The target is a hemerythrin-like domain-containing protein from Bacillales.

Target sequence: MSGPSLRKLEAHRSIHHGAFVEAKRLTELLETLYTDGRYEHAAEVADALAEHWEKRIIAHAEAEEEGFYREKAEERKELSETIAQLKRDHDMMRTLIAEIRQRLSEQIDREVLTRFHALLHINRIHSADEEALLF

Starting antibody Fv, numbered sequentially along each chain: VH: QVQLQESGPGLVKPSQTLSLTCSFSGFSLSSGFNSVGWIRQPSGKGLEWLAHIYRRGTAYYNPSLKSRLTISKDTSKNQVSLKITSVTAADTAVYFCAHGRVTELYFPYWGQGTLVTVSS VL: DIQMTQSTSSLSASVGDRVTITCRASQSIGNNLNWYQQKPGKAVKLLIYYNSNLASGVPSRFSGSGSGTDYTLTISSLQQEDFATYFCQQSDLDTSTFGQGTKLEIK

The two are predicted to dock like this:
Amino acid sequence: MSGPSLRKLEAHRSIHHGAFVEAKRLTELLETLYTDGRYEHAAEVADALAEHWEKRIIAHAEAEEEGFYREKAEERKELSETIAQLKRDHDMMRTLIAEIRQRLSEQIDREVLTRFHALLHINRIHSADEEALLF
Amino acid sequence: QVQLQESGPGLVKPSQTLSLTCSFSGFSLSSGFNSVGWIRQPSGKGLEWLAHIYRRGTAYYNPSLKSRLTISKDTSKNQVSLKITSVTAADTAVYFCAHGRVTELYFPYWGQGTLVTVSS
Amino acid sequence: DIQMTQSTSSLSASVGDRVTITCRASQSIGNNLNWYQQKPGKAVKLLIYYNSNLASGVPSRFSGSGSGTDYTLTISSLQQEDFATYFCQQSDLDTSTFGQGTKLEIK
């Protein structure tokens, strides 16, 4: 595999990295606001960060499940378990975002921040596995 | 491109309520990390920050004017409004709206400003 | 409540001069200091954000520096289009205060 396949992987990595770096930066800002007792402003950032996860990261995951993962499973039957595990990672991220949204509908608390940190770790592990195992 | 434009009454009598509208394009308060603020400038004087508002409706006000100010948004119209109650001649100024961000503490984009004169 | 003072209200200079405009905060504000340019009939323009970062599209002859309570805007070689009023601004995430402005006039 050379040339186009490597470039496709590099493009995939660049998309994942950009979205992750932005999410990490915003989670750090959120920690500062929350620790300083600035809860209304922290809720503003958390709402925007939840949107970032929904629009940039989860929507990308859904597109993968509808196309790329299906194609890979059909091409290489031995990847079916790996793809199921990668889909499980997406389910965990969806669950955490839904819990964040529920809690933000009331009041920001430490449990919102904890879930944003979990999203960062799950996303990092998921992206590394996807890039190593499907490309 | 981000653009903002202020509109207001031009002339307001003392003791009345001044109402201003900021209409903007190139961003939305319902997405991303956007905010809108209001700044004024009396003739020959400096800039005075008045208020700003974020996507969830969280608003901040200049403490010295807070009791007279109300900032509000109409996200579907891409508009933000400012009301100033009980105006006096001291409220005569050019009024600007400006784009800010929830994650960045400065105003990269401003409107051209609208003059409001408080006079009998 | 943080006060921002620009002690010089008006400054005369010639094209080609190095110009320094100063701003003082009533308490330490770290890097939460921005600079703006205002010309009559034009929108206010952001020049410098977070003390020393050049805003997009701003010529490299503009620079900002400072720490603690004392901050400067420097124009290394003044151009005709730089005659304007300059404002410093401190802001945290929920309040903002501007200096009074320094008008830069042609000598």

Every structure and binding outcome here is a computed prediction; none comes from measurement.

## Variant 1

Problem: Heavy S31 grazes target E51. Could you tell me whether heavy S31T improves affinity?

Solution: No, predicted affinity is steady, and the parent stays. Threonine rests more fully against E51, apparently to little effect.

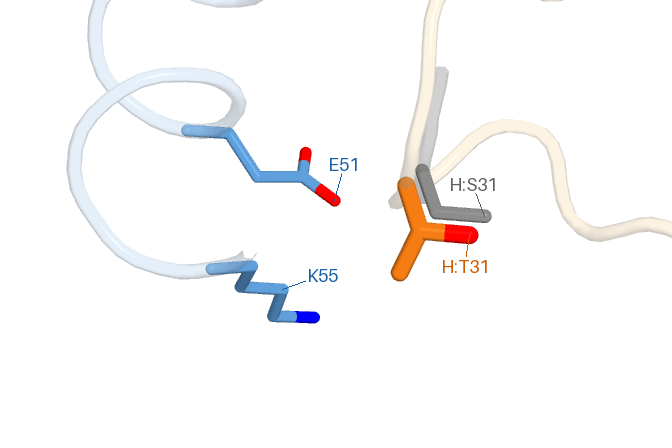
Heavy S31T near target E51 and K55, with the old side chain gray, the new one orange and target residues blue. Only one of the repeated predictions is pictured each time, with dashes for its possible hydrogen bonds; the text counts only contacts that most of the models share.

## Variant 2

Problem: Heavy R56 lies against target A43, E44 and D47, makes a backbone hydrogen bond to E44, and bonds to target L104's backbone. Is binding better after heavy R56N, or not?

Solution: Not. It is predicted to be far worse. No reliable pose emerges; asparagine probably lacks the reach and positive charge that suit this acidic patch.

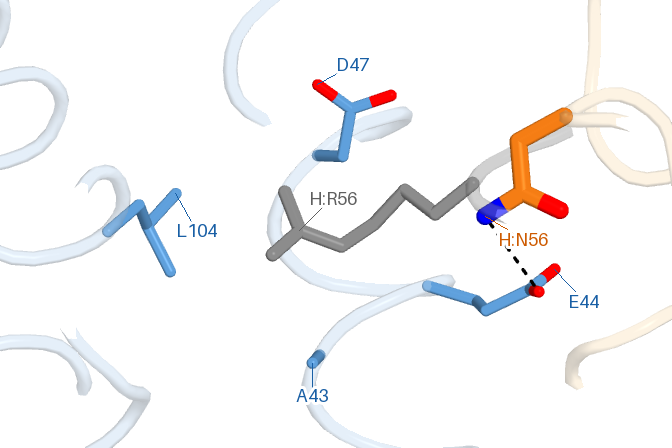
Heavy R56N near target A43, E44, D47 and L104.

## Variant 3

Problem: Heavy R55 forms salt bridges with target D47 and E51, touches A48 and makes a backbone hydrogen bond to E44. Light L93 contacts target R38 and H41. Could you say whether heavy R55G/light L93W is favourable?

Solution: No, it is predicted to be strongly unfavourable. The binder cannot be placed with confidence, and this pair alone cannot show which edit is responsible.

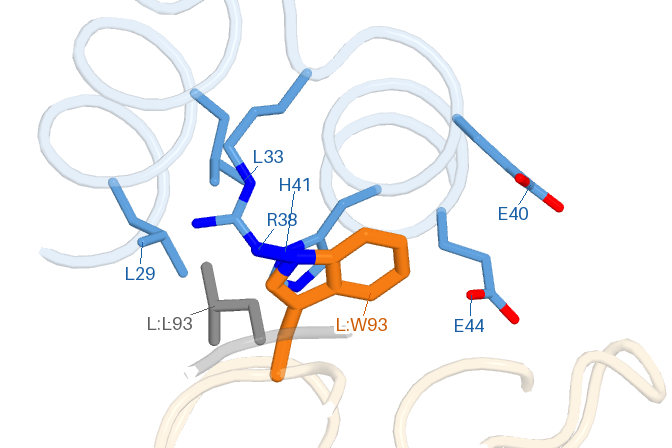
Light L93W near target L29, L33, R38 and H41.

## Variant 4

Problem: Light L93 sits in CDR-L3, against target R38 and H41. After light L93W alone, how well does this binder bind?

Solution: Far better than before, by prediction, and this becomes the parent. Tryptophan covers target L29, L33 and H41, probably burying a hydrophobic patch that leucine misses. This points to heavy R55G as the harmful edit in variant 3.

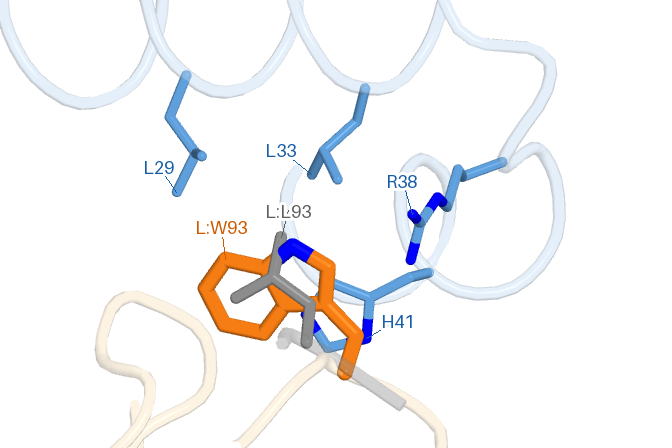
Light L93W beside target L29, L33, R38 and H41.

## Variant 5

Problem: Heavy R56 contacts target A43, E44 and D47, while heavy G57 just brushes E44. If I introduce heavy R56N/G57R, does binding go down?

Solution: Yes, predicted binding drops sharply, with no dependable pose. R56N is already damaging alone, so the effect of G57R is unclear, but a neighbouring arginine does not rescue it.

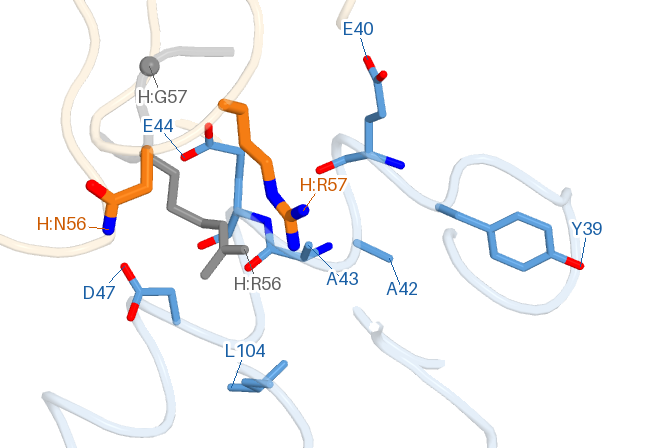
Heavy R56N/G57R, overlaid on the parent's pose, near target E40, A43, E44, D47 and L104.

## Variant 6

Problem: Heavy F33, in CDR-H1, nestles against target L26, A48 and H52. How would you rate heavy F33L for binding?

Solution: Harmful, the prediction suggests. Leucine keeps only the L26 contact, so the larger aromatic ring probably fills this site better.

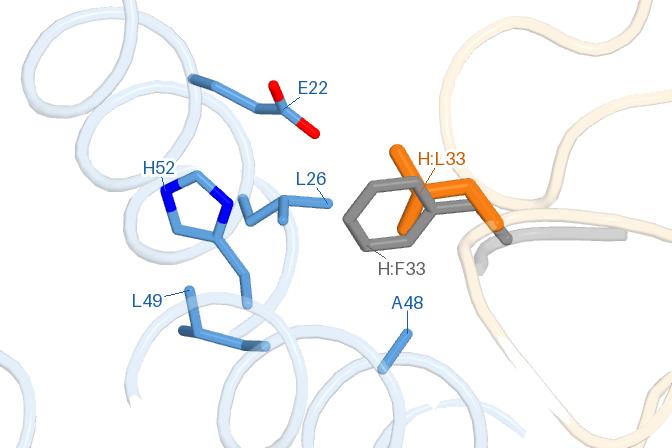
Heavy F33L near target L26, A48 and H52.

## Variant 7

Problem: Heavy Y54, in CDR-H2, leans on target H41 and E44. Could you tell me whether heavy Y54F improves affinity?

Solution: No, predicted affinity drops. Phenylalanine touches the same residues, so the contacts do not explain why losing the hydroxyl matters.

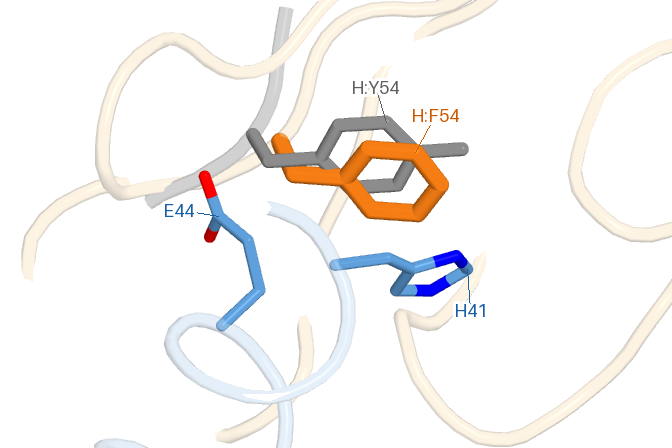
Heavy Y54F beside target H41 and E44.

## Variant 8

Problem: Heavy Y54 contacts target H41 and E44, and heavy T103, in CDR-H3, contacts target L26 and L29. Is binding better after heavy Y54A/T103Y, or not?

Solution: Not. Modelled binding is far worse, and the pose is uncertain. Removing one ring may leave a gap and adding another may crowd the interface, but the effects cannot be separated.

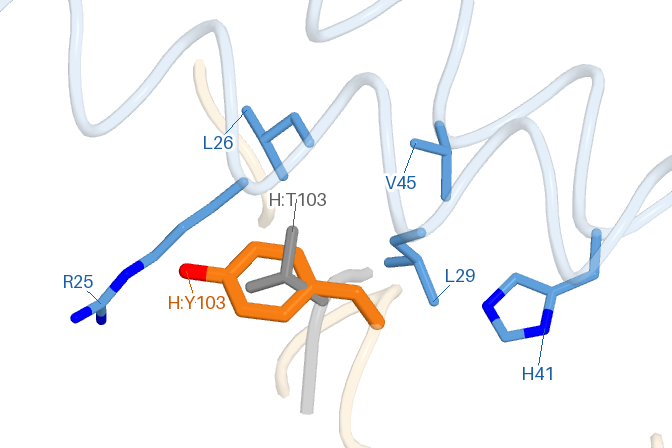
Heavy T103Y near target R25, L26 and L29.

## Variant 9

Problem: Heavy T103 rests on target L26 and L29. Could you say whether heavy T103R is favourable?

Solution: No, it is computed to be highly unfavourable. Arginine keeps both contacts but presses against target R25, and heavy V102 loses its backbone hydrogen bond to target H41. Charge repulsion and bulk probably both contribute.

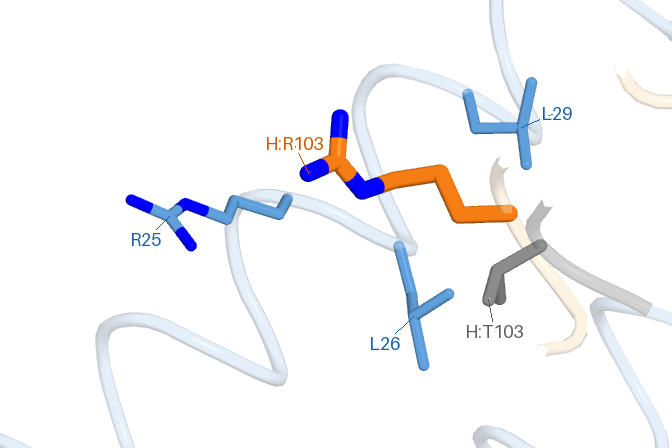
Heavy T103R beside target R25, L26 and L29.

## Variant 10

Problem: Heavy T103 offers target L26 and L29 a small, polar side chain. After heavy T103I, how well does this binder bind?

Solution: Far less well than before, by prediction, and without a trustworthy pose. Despite the nearby leucines, this position seems to prefer something compact and polar.

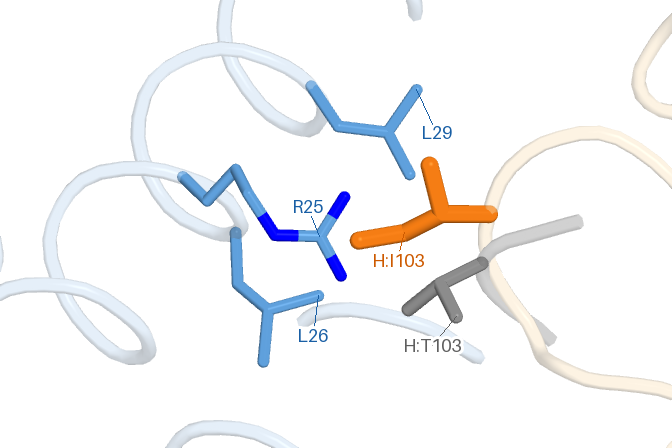
Heavy T103I near target R25, L26 and L29.

## Variant 11

Problem: Heavy Y54 touches target H41 and E44. Heavy V102 sits against target E44 and V45, with a backbone hydrogen bond to H41. If I introduce heavy Y54K/V102K, does binding go down?

Solution: Yes, modelled binding drops steeply, and no pose is convincing. Charged lysines may fit these packed sites poorly, even near E44, though neither edit can be singled out.

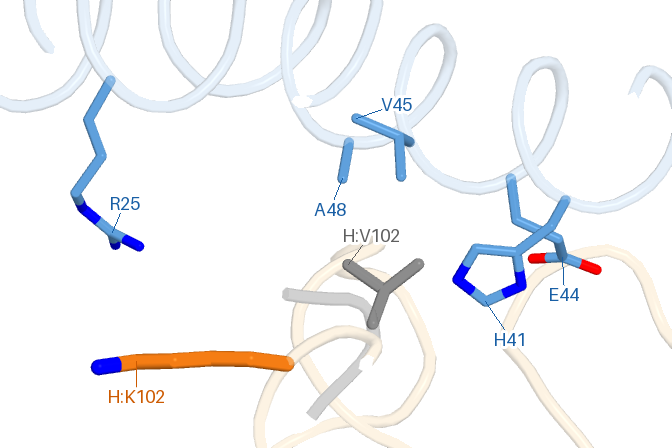
Heavy V102K, overlaid on the parent's pose, near target H41, E44 and V45.

## Variant 12

Problem: Heavy T103 contacts target L26 and L29, while light W93 covers target L29, L33 and H41. How would you rate heavy T103D/light W93R?

Solution: Beneficial, the prediction suggests, and both edits enter the parent. Heavy D103 touches target L26 and forms a salt bridge with R25. Light R93 lies against target R38 despite their like charges. Heavy R101 gains a salt bridge to target E22, and light D94 a hydrogen bond to target H41. The new charge pairs may explain the gain, but this variant isolates neither edit.

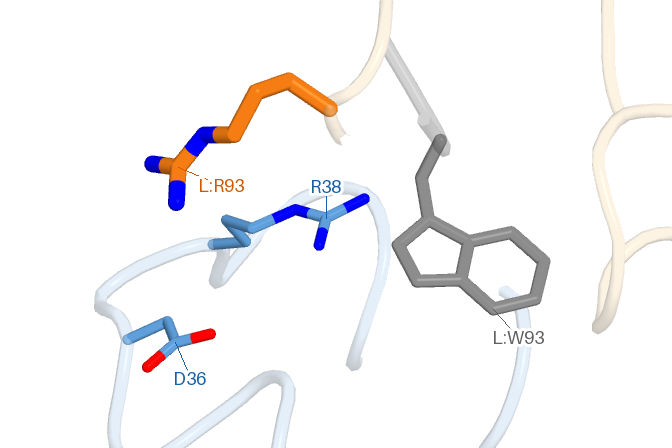
Light W93R near target D36 and R38, with the earlier binder overlaid on the variant's pose.

## Variant 13

Problem: Heavy Y60, in CDR-H2, hydrogen-bonds to the backbone of target H41. Could you tell me whether heavy Y60W improves affinity?

Solution: No, computed affinity drops. Tryptophan only skims target E40, and light R93 stops packing against target R38. A new hydrogen bond from heavy R56 to target A43's backbone apparently cannot make up for the one tyrosine provides.

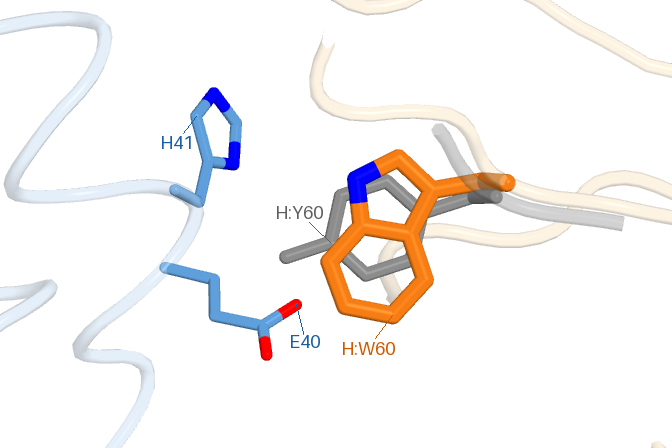
Heavy Y60W beside target E40 and H41.

## Variant 14

Problem: Heavy R55 pairs with target D47 and E51, touches A48 and makes a backbone hydrogen bond to E44. Is binding better after heavy R55Y, or not?

Solution: Not. It is predicted to be far worse, with no reliable placement. A bulky, neutral ring probably fits poorly among these carboxylates.

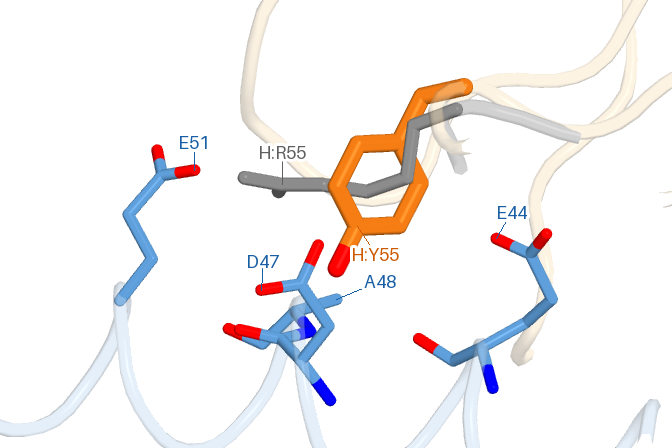
Heavy R55Y, overlaid on the parent's pose, near target E44, D47, A48 and E51.

## Variant 15

Problem: Light R93 lies against target R38. Could you say whether light R93W is favourable?

Solution: Yes, it is predicted to be favourable, and this becomes the parent. Tryptophan spans target L29, L33, R38 and H41, probably restoring hydrophobic burial while removing repulsion. Light D92 gains a salt bridge to target R38. Heavy Y60 and V102 gain contacts with target H41, while light D94 loses its bond there and heavy F33 loses touch with target H52. Only heavy T103D separates this design from the lower-ranked variant 4, so that edit earns credit too.

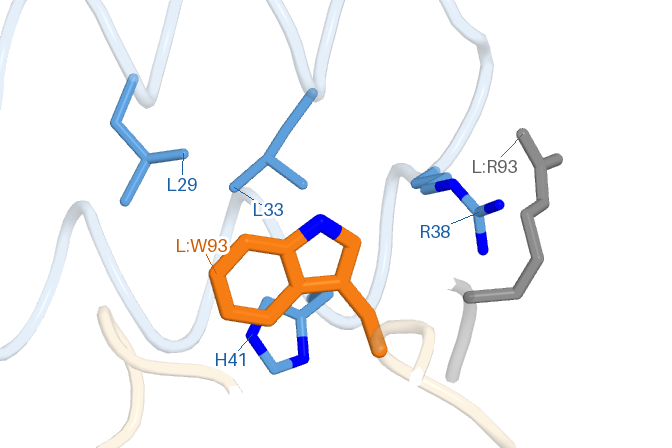
Light R93W near target L29, L33, R38 and H41, with the earlier binder overlaid on the variant's pose.

## Variant 16

Problem: Heavy R55 contacts target E44 and A48 and forms salt bridges with D47 and E51, but also sits near positively charged target R101. If I introduce heavy R55H, does binding go down?

Solution: No, predicted binding holds steady, and the parent stays. Histidine keeps the backbone bond to E44 and hydrogen-bonds to D47. Heavy S31 gains a hydrogen bond to target E51 and heavy F33 reaches target E51 and H52, while heavy V102 stops packing against target H41. The gains may offset the lost salt bridges.

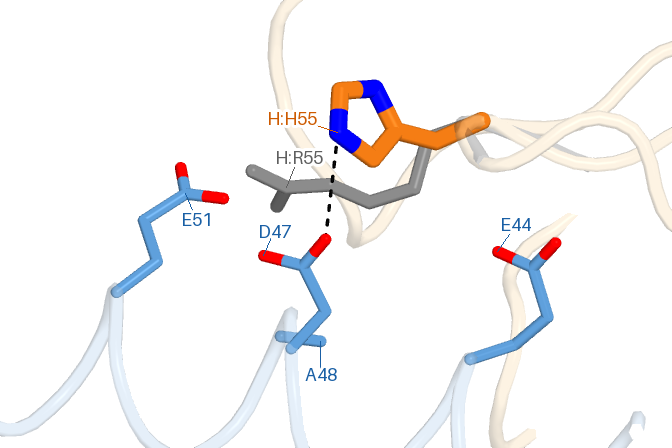
Heavy R55H near target E44, D47, A48 and E51.

## Variant 17

Problem: Light W93 covers target L29, L33, R38 and H41. How would you rate light W93Y?

Solution: Harmful, according to the prediction. Tyrosine keeps L29, L33 and H41 but misses R38, and its smaller ring probably buries less surface.

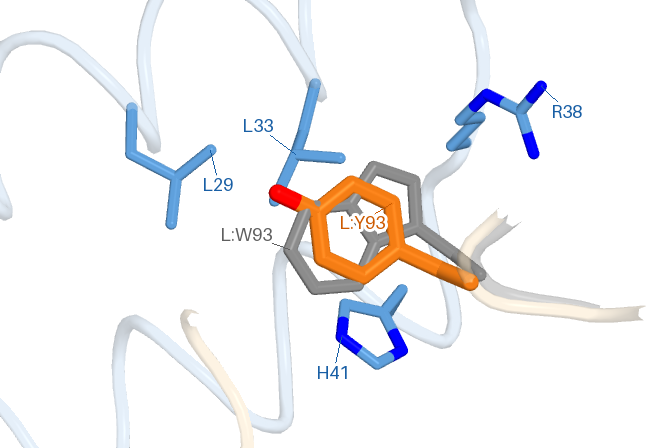
Light W93Y beside target L29, L33, R38 and H41.

## What the predictions favour

The best design overall is variant 15, which carries heavy T103D/light L93W relative to the start. It is predicted to bind far better than the start, with a confidently modelled interface.

Final sequence: VH: QVQLQESGPGLVKPSQTLSLTCSFSGFSLSSGFNSVGWIRQPSGKGLEWLAHIYRRGTAYYNPSLKSRLTISKDTSKNQVSLKITSVTAADTAVYFCAHGRVDELYFPYWGQGTLVTVSS VL: DIQMTQSTSSLSASVGDRVTITCRASQSIGNNLNWYQQKPGKAVKLLIYYNSNLASGVPSRFSGSGSGTDYTLTISSLQQEDFATYFCQQSDWDTSTFGQGTKLEIK

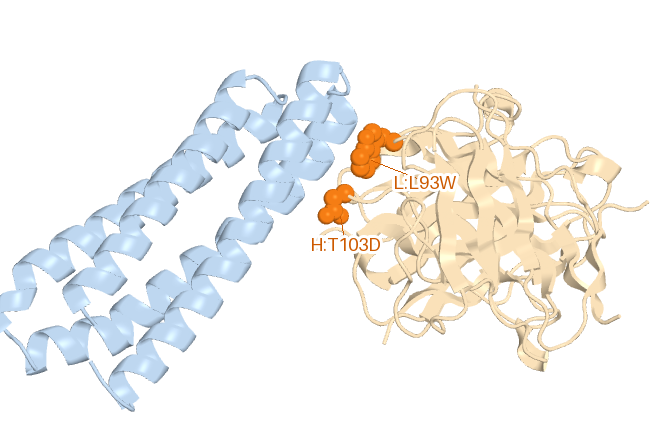
The whole final complex, with the target pale blue, the binder pale orange and side chains that differ from the start as orange spheres.

The predictions favour a broad aromatic ring at light 93, over target L29, L33 and H41, where tryptophan outranks leucine, arginine and tyrosine. Beside it, acidic light D92 and D94 pair with target R38. Heavy 103 does best as aspartate facing target R25, while heavy R101 pairs with target E22 and heavy V102 sits against target H41, E44 and V45.

Along the acidic helix bearing target E44, D47 and E51, the predictions favour arginine at heavy 56 and either arginine or histidine at heavy 55. They also favour keeping heavy F33 against target L26 and A48, and heavy Y54 and Y60 beside target H41.

They argue against arginine or isoleucine at heavy 103, glycine or tyrosine at heavy 55, and asparagine at heavy 56. Even the mild-looking heavy edits F33L, Y54F and Y60W weaken predicted binding.